Designing an antibody against ribonuclease H

The surface of ribonuclease H that this antibody covered ran from a set of strands, across helices rich in arginine, to a loop whose backbone was open to hydrogen bonding. Every structure and binding outcome described here was computed, and none was measured in a laboratory.

The target sequence was: MSALVAYVDGGSHGNPGPSGIGVVLEDSSGGKTRIARWIGYQDNNVAEYVALMVALQYALQSNAKSLRVFSDSLVVVRQMGGDYACRSARLYSLHWTCRKLARGLDFSITHVPRSQNREANRLANRAARNRQPGNAPEPSLT

The starting antibody Fv was: VH: QVQLVQSGAEVKKPGASVKVSCKASGYTFKYYYIHWVRQAPGQGLEWMGYILAVNDKTKYNEKFKGKATMTSDTSASTAYMELSSLRSDDTAVYYCARISNTTYGLEYWGQGTTVTVSS VL: DIVMTQSPSTLSASVGDRVTITCKASQSIYFDLAWYQQKPGKAPKLLISDASDLESGVPSRFSGSGSGTEFTLTISSLQPDDFATYFCQQTYDVPRTFGQGTKLEIK

Predicted starting complex, target first:
């Protein structure tokens, strides 16, 4: 079917703090899809894994055959590459879920410098700051 | 279909070096790790290290640091392992294998390259 | 390094037997364990990944179980083709250590 390339970034303002994800997907025809979502109060590594999970879900829903992911998170790239153990139980659950989703694809993940991930970074930061549509707001305290 | 084809058997004298090749086909070479595993005669399997061609990332088992050098040629879809300063206890079968990017199991194996070091 | 210990080292069995091979890790590896079969003169073959996930083309008489530090490979009804050496490998951390192997011999 289709081959997808995804640039992913998760970010939080504080660790933990208000968090967002940015995903830029490119298909083989050069078409681009941009996803920006607020994901609540998270730490940075959780946000990075959620960004990856969103890219995987999009690829599966699009019936893609392959997904090539690029991330500036050394933690996620090394853990998903299998060359660095995921010792946190919380991160291991996200890590394991991403591996299960990826089994439906010809999947790879590669590190890129932050300077080559600017659009995904901008999307993530905007979502974290502005609580983008599609996320549940924090419960009201008023 | 995924296939890994290794170079042929080698007989070397102590002190020499050897370079084993592993030519891959049937997949996008640069996005998958190639692992190297050795098996001395009558012995079990020993993990030696890996290489990822897209960024030349390597990791070595500490036991083989300074002994093994792993390289790749993406344009030829080929991984290499060079063994230096050969000793008789380097006599073994050397396998290349491609890892699963999701389970990290060694899914596809080369046929093995026998390296014999004798005086 | 994570040490992987297999038992038994050698197992004698007859066709039709149910056999179990155990692999123990020196620390928790969650579900990150693979099992391999190796016949003389051949490269190893991946049978099971993630402790219990049967690889494509592997007969259903093979099964894996366990998590954390203790794992088993079971062959429910041994066939002539199953006489081989079996290795476990942890896939959690580097170095990717193997168990020492279990040789399954015909009785």
């Amino acid at each position: 079917m289709s081959a997808l390339v995804a640039y992913v970034d998760g970010g939080s303002h504080g660790n933990p703090g208000p968090s967002g994800i940015g995903v830029v997907l490119e298909d083989s025809s050069g078409g681009k899809t941009r996803i920006a979502r607020w994901i609540g109060y998270q730490d940075n590594n959780v946000a990075e894994y959620v960004a990856l999970m969103v890219a995987l879900q999009y690829a599966l829903q699009s019936n893609a055959k392959s997904l090539r992911v690029f991330s500036d998170s050394l933690v996620v790239v090394r853990q998903m590459g299998g060359d660095y153990a995921c010792r946190s139980a919380r991160l291991y659950s996200l890590h394991w879920t991403c591996r299960k989703l990826a089994r439906g694809l010809d999947f790879s993940i590669t590190h890129v410098p932050r300077s080559q991930n600017r659009e995904a970074n901008r999307l993530a930061n905007r979502a974290a700051r502005n609580r983008q549509p599609g996320n549940a707001p924090e419960p009201s305290l008023t | 279909q995924v296939q890994l084809v290794q170079s042929g058997a080698e007989v070397k004298k102590p002190g020499a070096s050897v370079k084993v090749s592993c030519k891959a086909s049937g997949y996008t070479f640069k996005y998958y790790y190639i692992h190297w595993v050795r098996q001395a005669p009558g012995q079990g399997l020993e993990w030696m290290g890996y290489i990822l061609a897209v960024n030349d990332k390597t990791k070595y088992n500490e036991k083989f640091k300074g002994k093994a050098t792993m390289t790749s040629d993406t344009s030829a879809s080929t991984a290499y392992m060079e063994l230096s300063s050969l000793r008789s206890d380097d006599t073994a079968v050397y396998y290349c294998a491609r890892i699963s990017n999701t389970t990290y199991g060694l899914e596809y194996w080369g046929q093995g390259t026998t390296v014999t070091v004798s005086s | 390094d994570i040490v992987m210990t297999q038992s038994p080292s050698t197992l004698s069995a007859s066709v039709g037997d149910r056999v179990t091979i155990t692999c123990k890790a020196s620390q928790s590896i969650y579900f990150d364990l693979a099992w391999y079969q190796q016949k003389p003169g051949k490269a190893p073959k991946l049978l099971i990944s993630d402790a219990s996930d049967l690889e494509s083309g592997v007969p259903s008489r093979f099964s894996g179980s366990g998590s954390g530090t203790e794992f088993t490979l079971t062959i429910s009804s041994l066939q002539p083709d199953d006489f081989a050496t079996y290795f476990c490998q942890q896939t959690y951390d580097v170095p990717r250590t193997f168990g020492q192997g279990t040789k399954l011999e015909i009785k």

HC and LC mark the antibody's heavy and light chains, and residues without either label belong to the target. Numbering is sequential along each chain, with no antibody scheme applied.

At the outset, LC D32, LC D50 and LC D53 formed salt bridges with a basic patch made of target R99, K100 and R103. The heavy chain reached the strand from D106 to T110, and both chains met the loop from G82 to R87. Each candidate was built on the best design so far, the baseline, and compared with it.

The first candidate carried HC Y104L, in CDR-H3. The tyrosine had lain against target M80, G81, G82 and R99 and hydrogen-bonded to the backbone of Q79 and M80. The bottom line was improved predicted binding, and this became the baseline. Leucine kept only the G81 and R99 contacts, and HC Y33 left G81. Meanwhile, HC T102 met F107, LC Y92 packed against C86, and LC Y30 bonded to the R87 backbone. Perhaps the smaller side chain let neighbouring loops settle more closely.

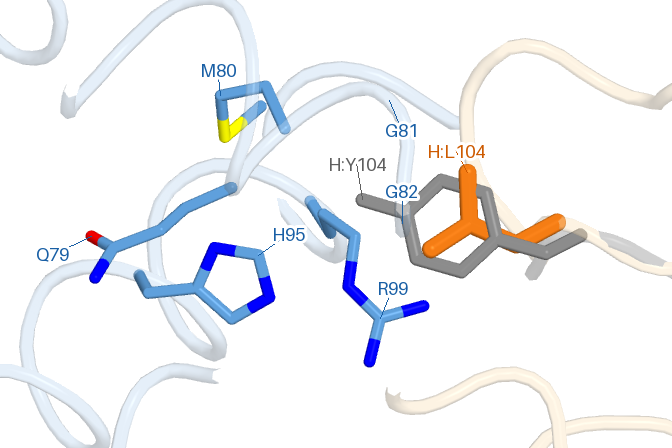
HC Y104L is shown with target M80, G81, G82 and R99, the old side chain in gray, the new one in orange and the target's residues in blue. In every panel, a dashed line is a polar contact in that particular model; only those that persist from model to model count as bonds in the text.

Next came LC Y92F, in CDR-L3, where the tyrosine touched target A85 and C86 and bonded to the C86 backbone. This variant was expected to bind on par with the baseline, and was set aside. Phenylalanine lost the hydrogen bond but added contact with R87, as did LC Y30, so the changes may have cancelled.

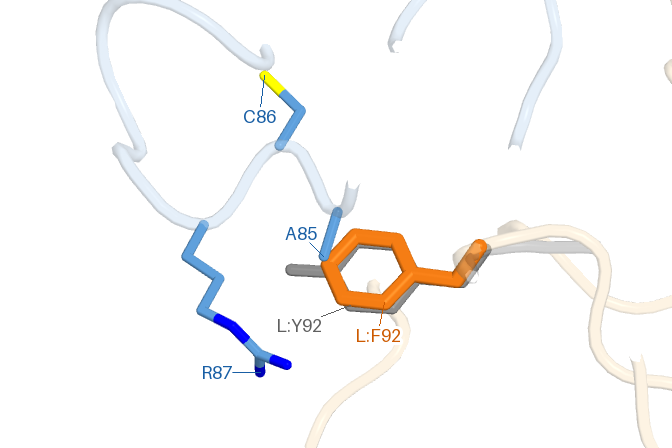
LC Y92F is shown beside target A85, C86 and R87.

HC N55E changed a CDR-H2 asparagine that only grazed target T110. The modelled interaction benefited, and the mutation was carried forward. Glutamate formed a salt bridge with R78, rested against T110 and H111, and hydrogen-bonded to the H111 backbone. Nearby heavy-chain packing grew, although the light chain lost hydrogen bonds to the backbone of G81 and A85. Extra reach and a negative charge probably both suited this spot beside an arginine.

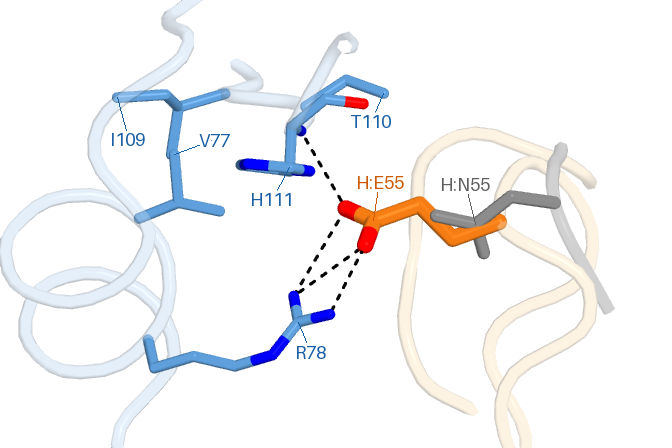
HC N55E is shown with target R78, T110 and H111.

In CDR-H1, HC Y31F removed the hydroxyl from a ring lying on target R68 and S108. Once it was introduced, the antibody was predicted to bind neither more tightly nor more weakly, and the baseline stood. Phenylalanine made the same contacts, suggesting that the hydroxyl added little.

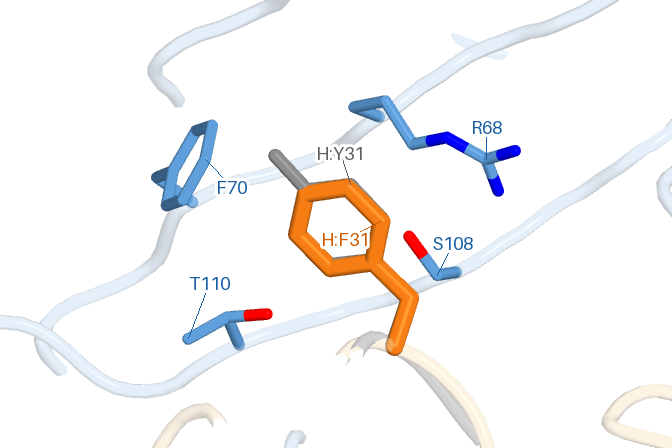
HC Y31F is shown near target R68 and S108.

LC Y92F then returned, now alongside HC E55, with the tyrosine still touching target A85 and bonded to C86. Predicted affinity was left as it was, and the tyrosine stayed. The new ring again traded the hydrogen bond for contact with R87, apparently an even exchange.

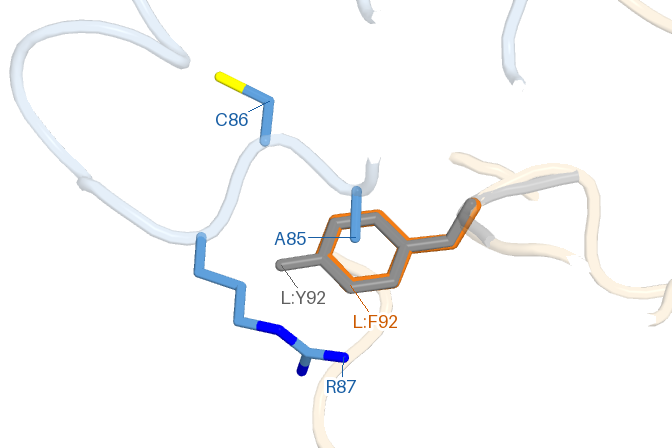
LC Y92F is shown against target A85, C86 and R87.

Further along CDR-L3, LC V94L enlarged a valine that rested on target D83. The upshot was no real change in computed binding, so valine remained. Leucine touched the same aspartate, while LC R96 lost its packing against G82. The added bulk seemed to find nothing new to hold.

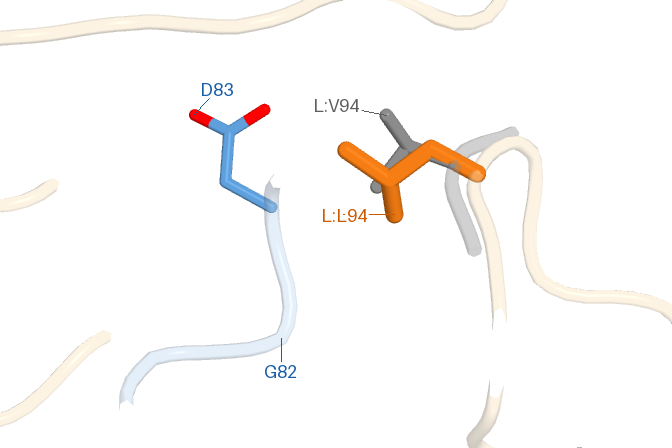
LC V94L is shown with target G82 and D83.

Another candidate combined HC K57R with LC F31I/D53E/Y92M. HC K57 had leaned on the similarly charged target R78, and LC F31 had just brushed target Y92. LC D53 had paired with K100 and R103, while LC Y92 held A85 and C86. The variant was predicted to match the baseline, and was not adopted. The arginine gained a salt bridge to D83 and the isoleucine reached W96, but the glutamate kept only K100 and the methionine only A85. Gains plausibly offset losses.

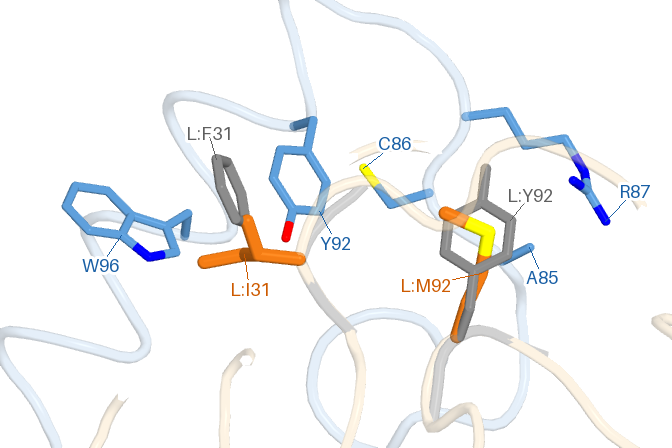
LC F31I/Y92M is shown with target A85, C86, Y92 and W96.

HC K57L replaced that CDR-H2 lysine beside target R78 with an uncharged side chain. The modelled interaction was essentially unaffected, and the lysine was retained. Leucine still lay against R78, without the like-charge pairing, which suggested that any repulsion there had cost little.

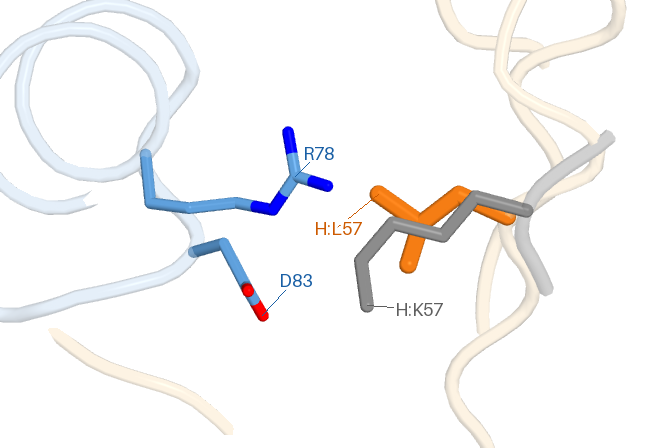
HC K57L is shown near target R78 and D83.

In CDR-L1, LC Y30W replaced a tyrosine that touched target Y92 and bonded to the R87 backbone. With tryptophan in place, predicted binding became neither tighter nor weaker, leaving the baseline unchanged. The larger ring contacted target A89 and Y92 and bonded to the C86 backbone instead. Either aromatic residue seemed able to do the job.

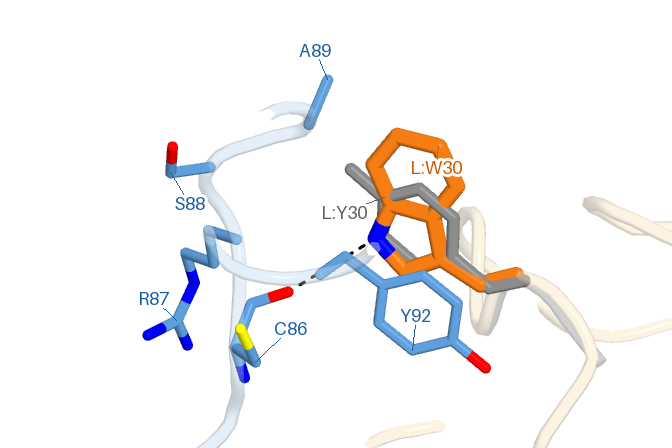
LC Y30W is shown with target C86, R87, A89 and Y92.

HC K57R was then tried alone, again altering the lysine against target R78. It left computed affinity about where it had been, and was not kept. Arginine bridged to D83 while staying close to R78. Since lysine, leucine and arginine fared alike, neither that bridge nor the positive charge appeared decisive.

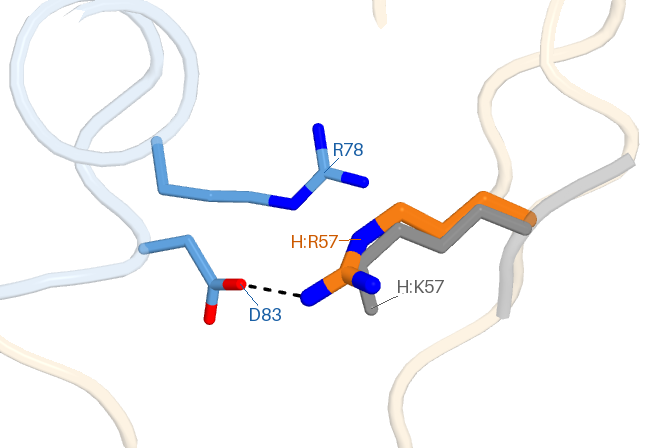
HC K57R is shown with target R78 and D83.

HC E55P/L104F came together with LC Y92F/V94S. HC E55 had engaged target R78, T110 and H111, and HC L104 had touched G81 and R99. LC Y92 had sat on A85 and C86, and LC V94 on D83. The bottom line was far poorer predicted binding, and the set was dropped. Proline and serine made no lasting target contact, and HC V54 and HC K57 lost their packing too. HC F104 touched M80, G81, G82 and R99, much as the original tyrosine had, and LC F92 again reached R87. Losing the glutamate's contacts and restoring a large ring at HC 104 were plausible causes, but neither was isolated.

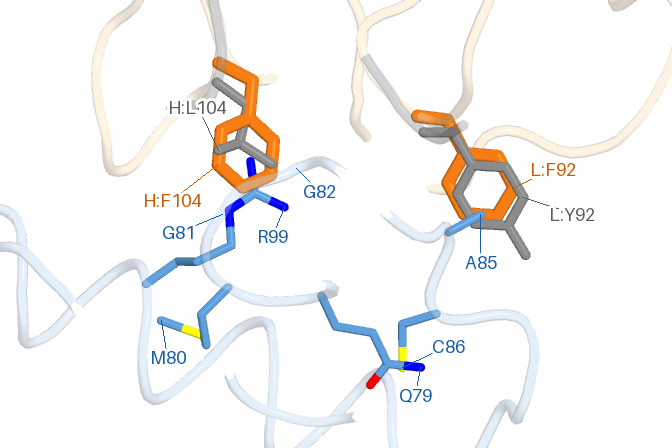
HC L104F and LC Y92F are shown with target M80, G81, G82, A85, C86 and R99.

Back in CDR-H3, HC T103S trimmed a threonine that lay against target R103. The variant was expected to bind about as well as the baseline, which stayed in place. Serine gave up that contact while its backbone hydrogen-bonded to R99, possibly a balanced trade.

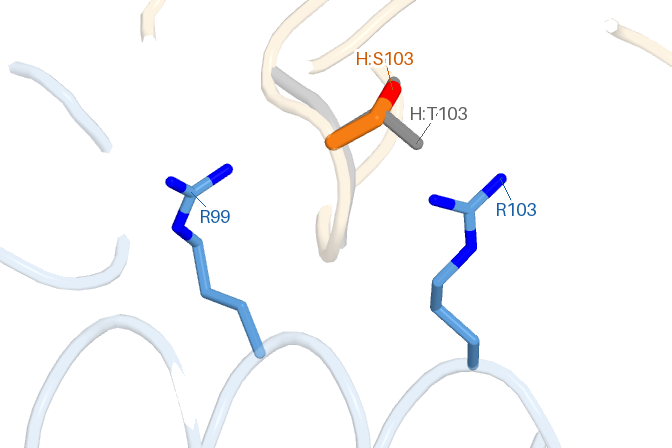
HC T103S is shown beside target R99 and R103.

The next candidate joined HC Y31F/Y33R/I99M to LC D93L. HC Y31 had covered target R68 and S108, HC Y33 had rested on G81, and HC I99 had scarcely reached that glycine. LC D93 had touched A85 and formed a salt bridge with R87. The predicted interaction benefited, and all four mutations entered the baseline.

HC R33 kept the G81 contact and bridged to D83, despite lying near R78, while HC K59 lost its own bridge to D83. LC L93 held A85 but gave up the R87 salt bridge. Nearby, LC Y30 packed against R87, and LC V94 formed a backbone-to-backbone hydrogen bond with D83. HC F31 and HC M99 touched what their predecessors had. A better fit around the D83 loop may explain the gain, but no single mutation could be credited, and only HC Y31F had been tried alone, with no clear effect.

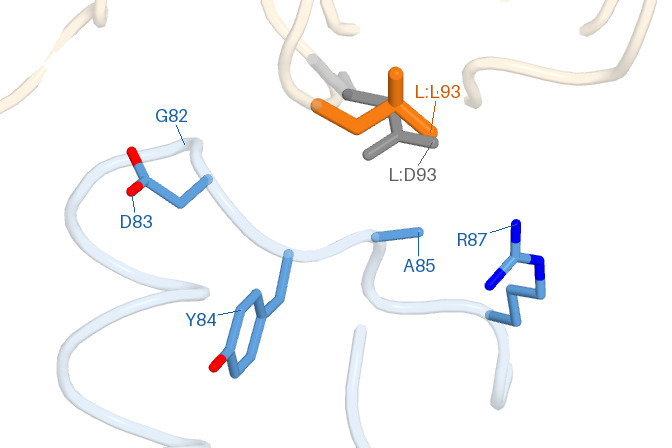
LC D93L is shown with target D83, A85 and R87.

HC T28D/F31E/Y50N/K57E altered CDR-H1 and CDR-H2 together. HC T28 had skimmed target R68, HC F31 had lain on R68 and S108, HC Y50 had packed against and hydrogen-bonded to D83, and HC K57 had touched R78. Once these mutations were introduced, the antibody became a far weaker binder in the prediction, and the baseline was retained. HC D28 and HC N50 had no stable target contact, although HC E31 bonded to T110 and HC E57 bridged to R78. Elsewhere, HC Y32 lost D106, HC R33 lost G81 and HC V54 lost T110. The new polar contacts probably could not repay the loss of aromatic packing, though each mutation's share remained unknown.

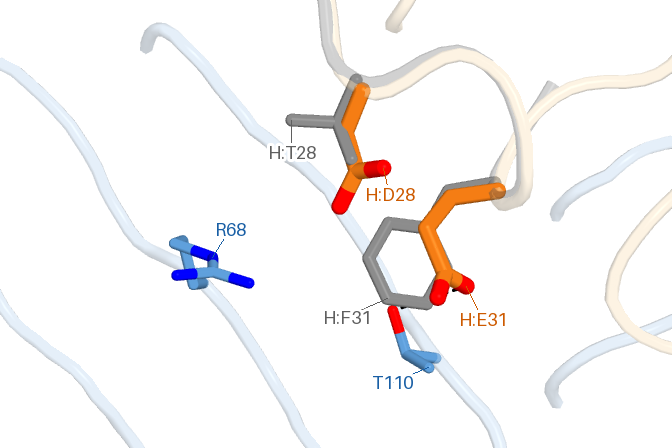
HC T28D/F31E is shown near target R68 and T110, with the old binder laid onto the new pose.

The best design overall therefore carried HC Y31F/Y33R/N55E/I99M/Y104L and LC D93L. It was predicted to bind far better than the starting antibody, and its interface was modelled with confidence.

Its sequence was: VH: QVQLVQSGAEVKKPGASVKVSCKASGYTFKFYRIHWVRQAPGQGLEWMGYILAVEDKTKYNEKFKGKATMTSDTSASTAYMELSSLRSDDTAVYYCARMSNTTLGLEYWGQGTTVTVSS VL: DIVMTQSPSTLSASVGDRVTITCKASQSIYFDLAWYQQKPGKAPKLLISDASDLESGVPSRFSGSGSGTEFTLTISSLQPDDFATYFCQQTYLVPRTFGQGTKLEIK

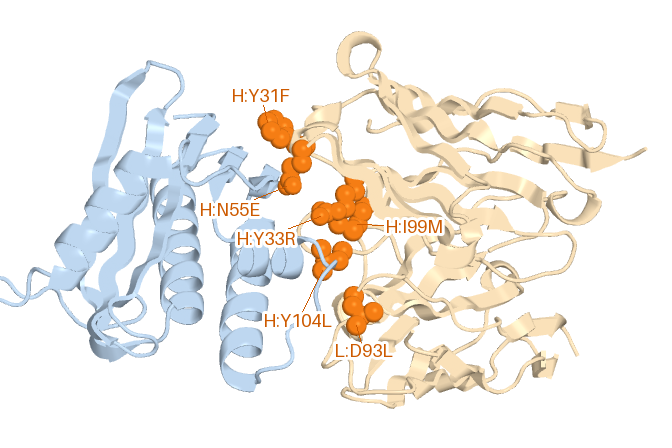
The whole final complex is shown with the target in pale blue, the binder in pale orange and the side chains that differ from the start as orange spheres.

So what did this target want from a binder? The predictions most clearly favored leucine over tyrosine at HC 104, against target G81 and R99, and glutamate at HC 55, reaching R78 and H111. As part of a group, they also favored arginine at HC 33, beside D83, and leucine at LC 93, on A85. The acidic LC 32, LC 50 and LC 53 still faced the basic patch in the final model, though removing their charge was never tested. Aromatic rings at HC 31, HC 50, LC 30 and LC 92 supplied packing, while HC 57, HC 103 and LC 94 tolerated modest changes without gain.

The predictions argued against combinations that put proline at HC 55 and a large ring at HC 104, or that exchanged the rings at HC 31 and HC 50 for polar side chains while adding acids nearby. Even on this arginine-rich surface, they favored new charges where the surrounding packing was preserved.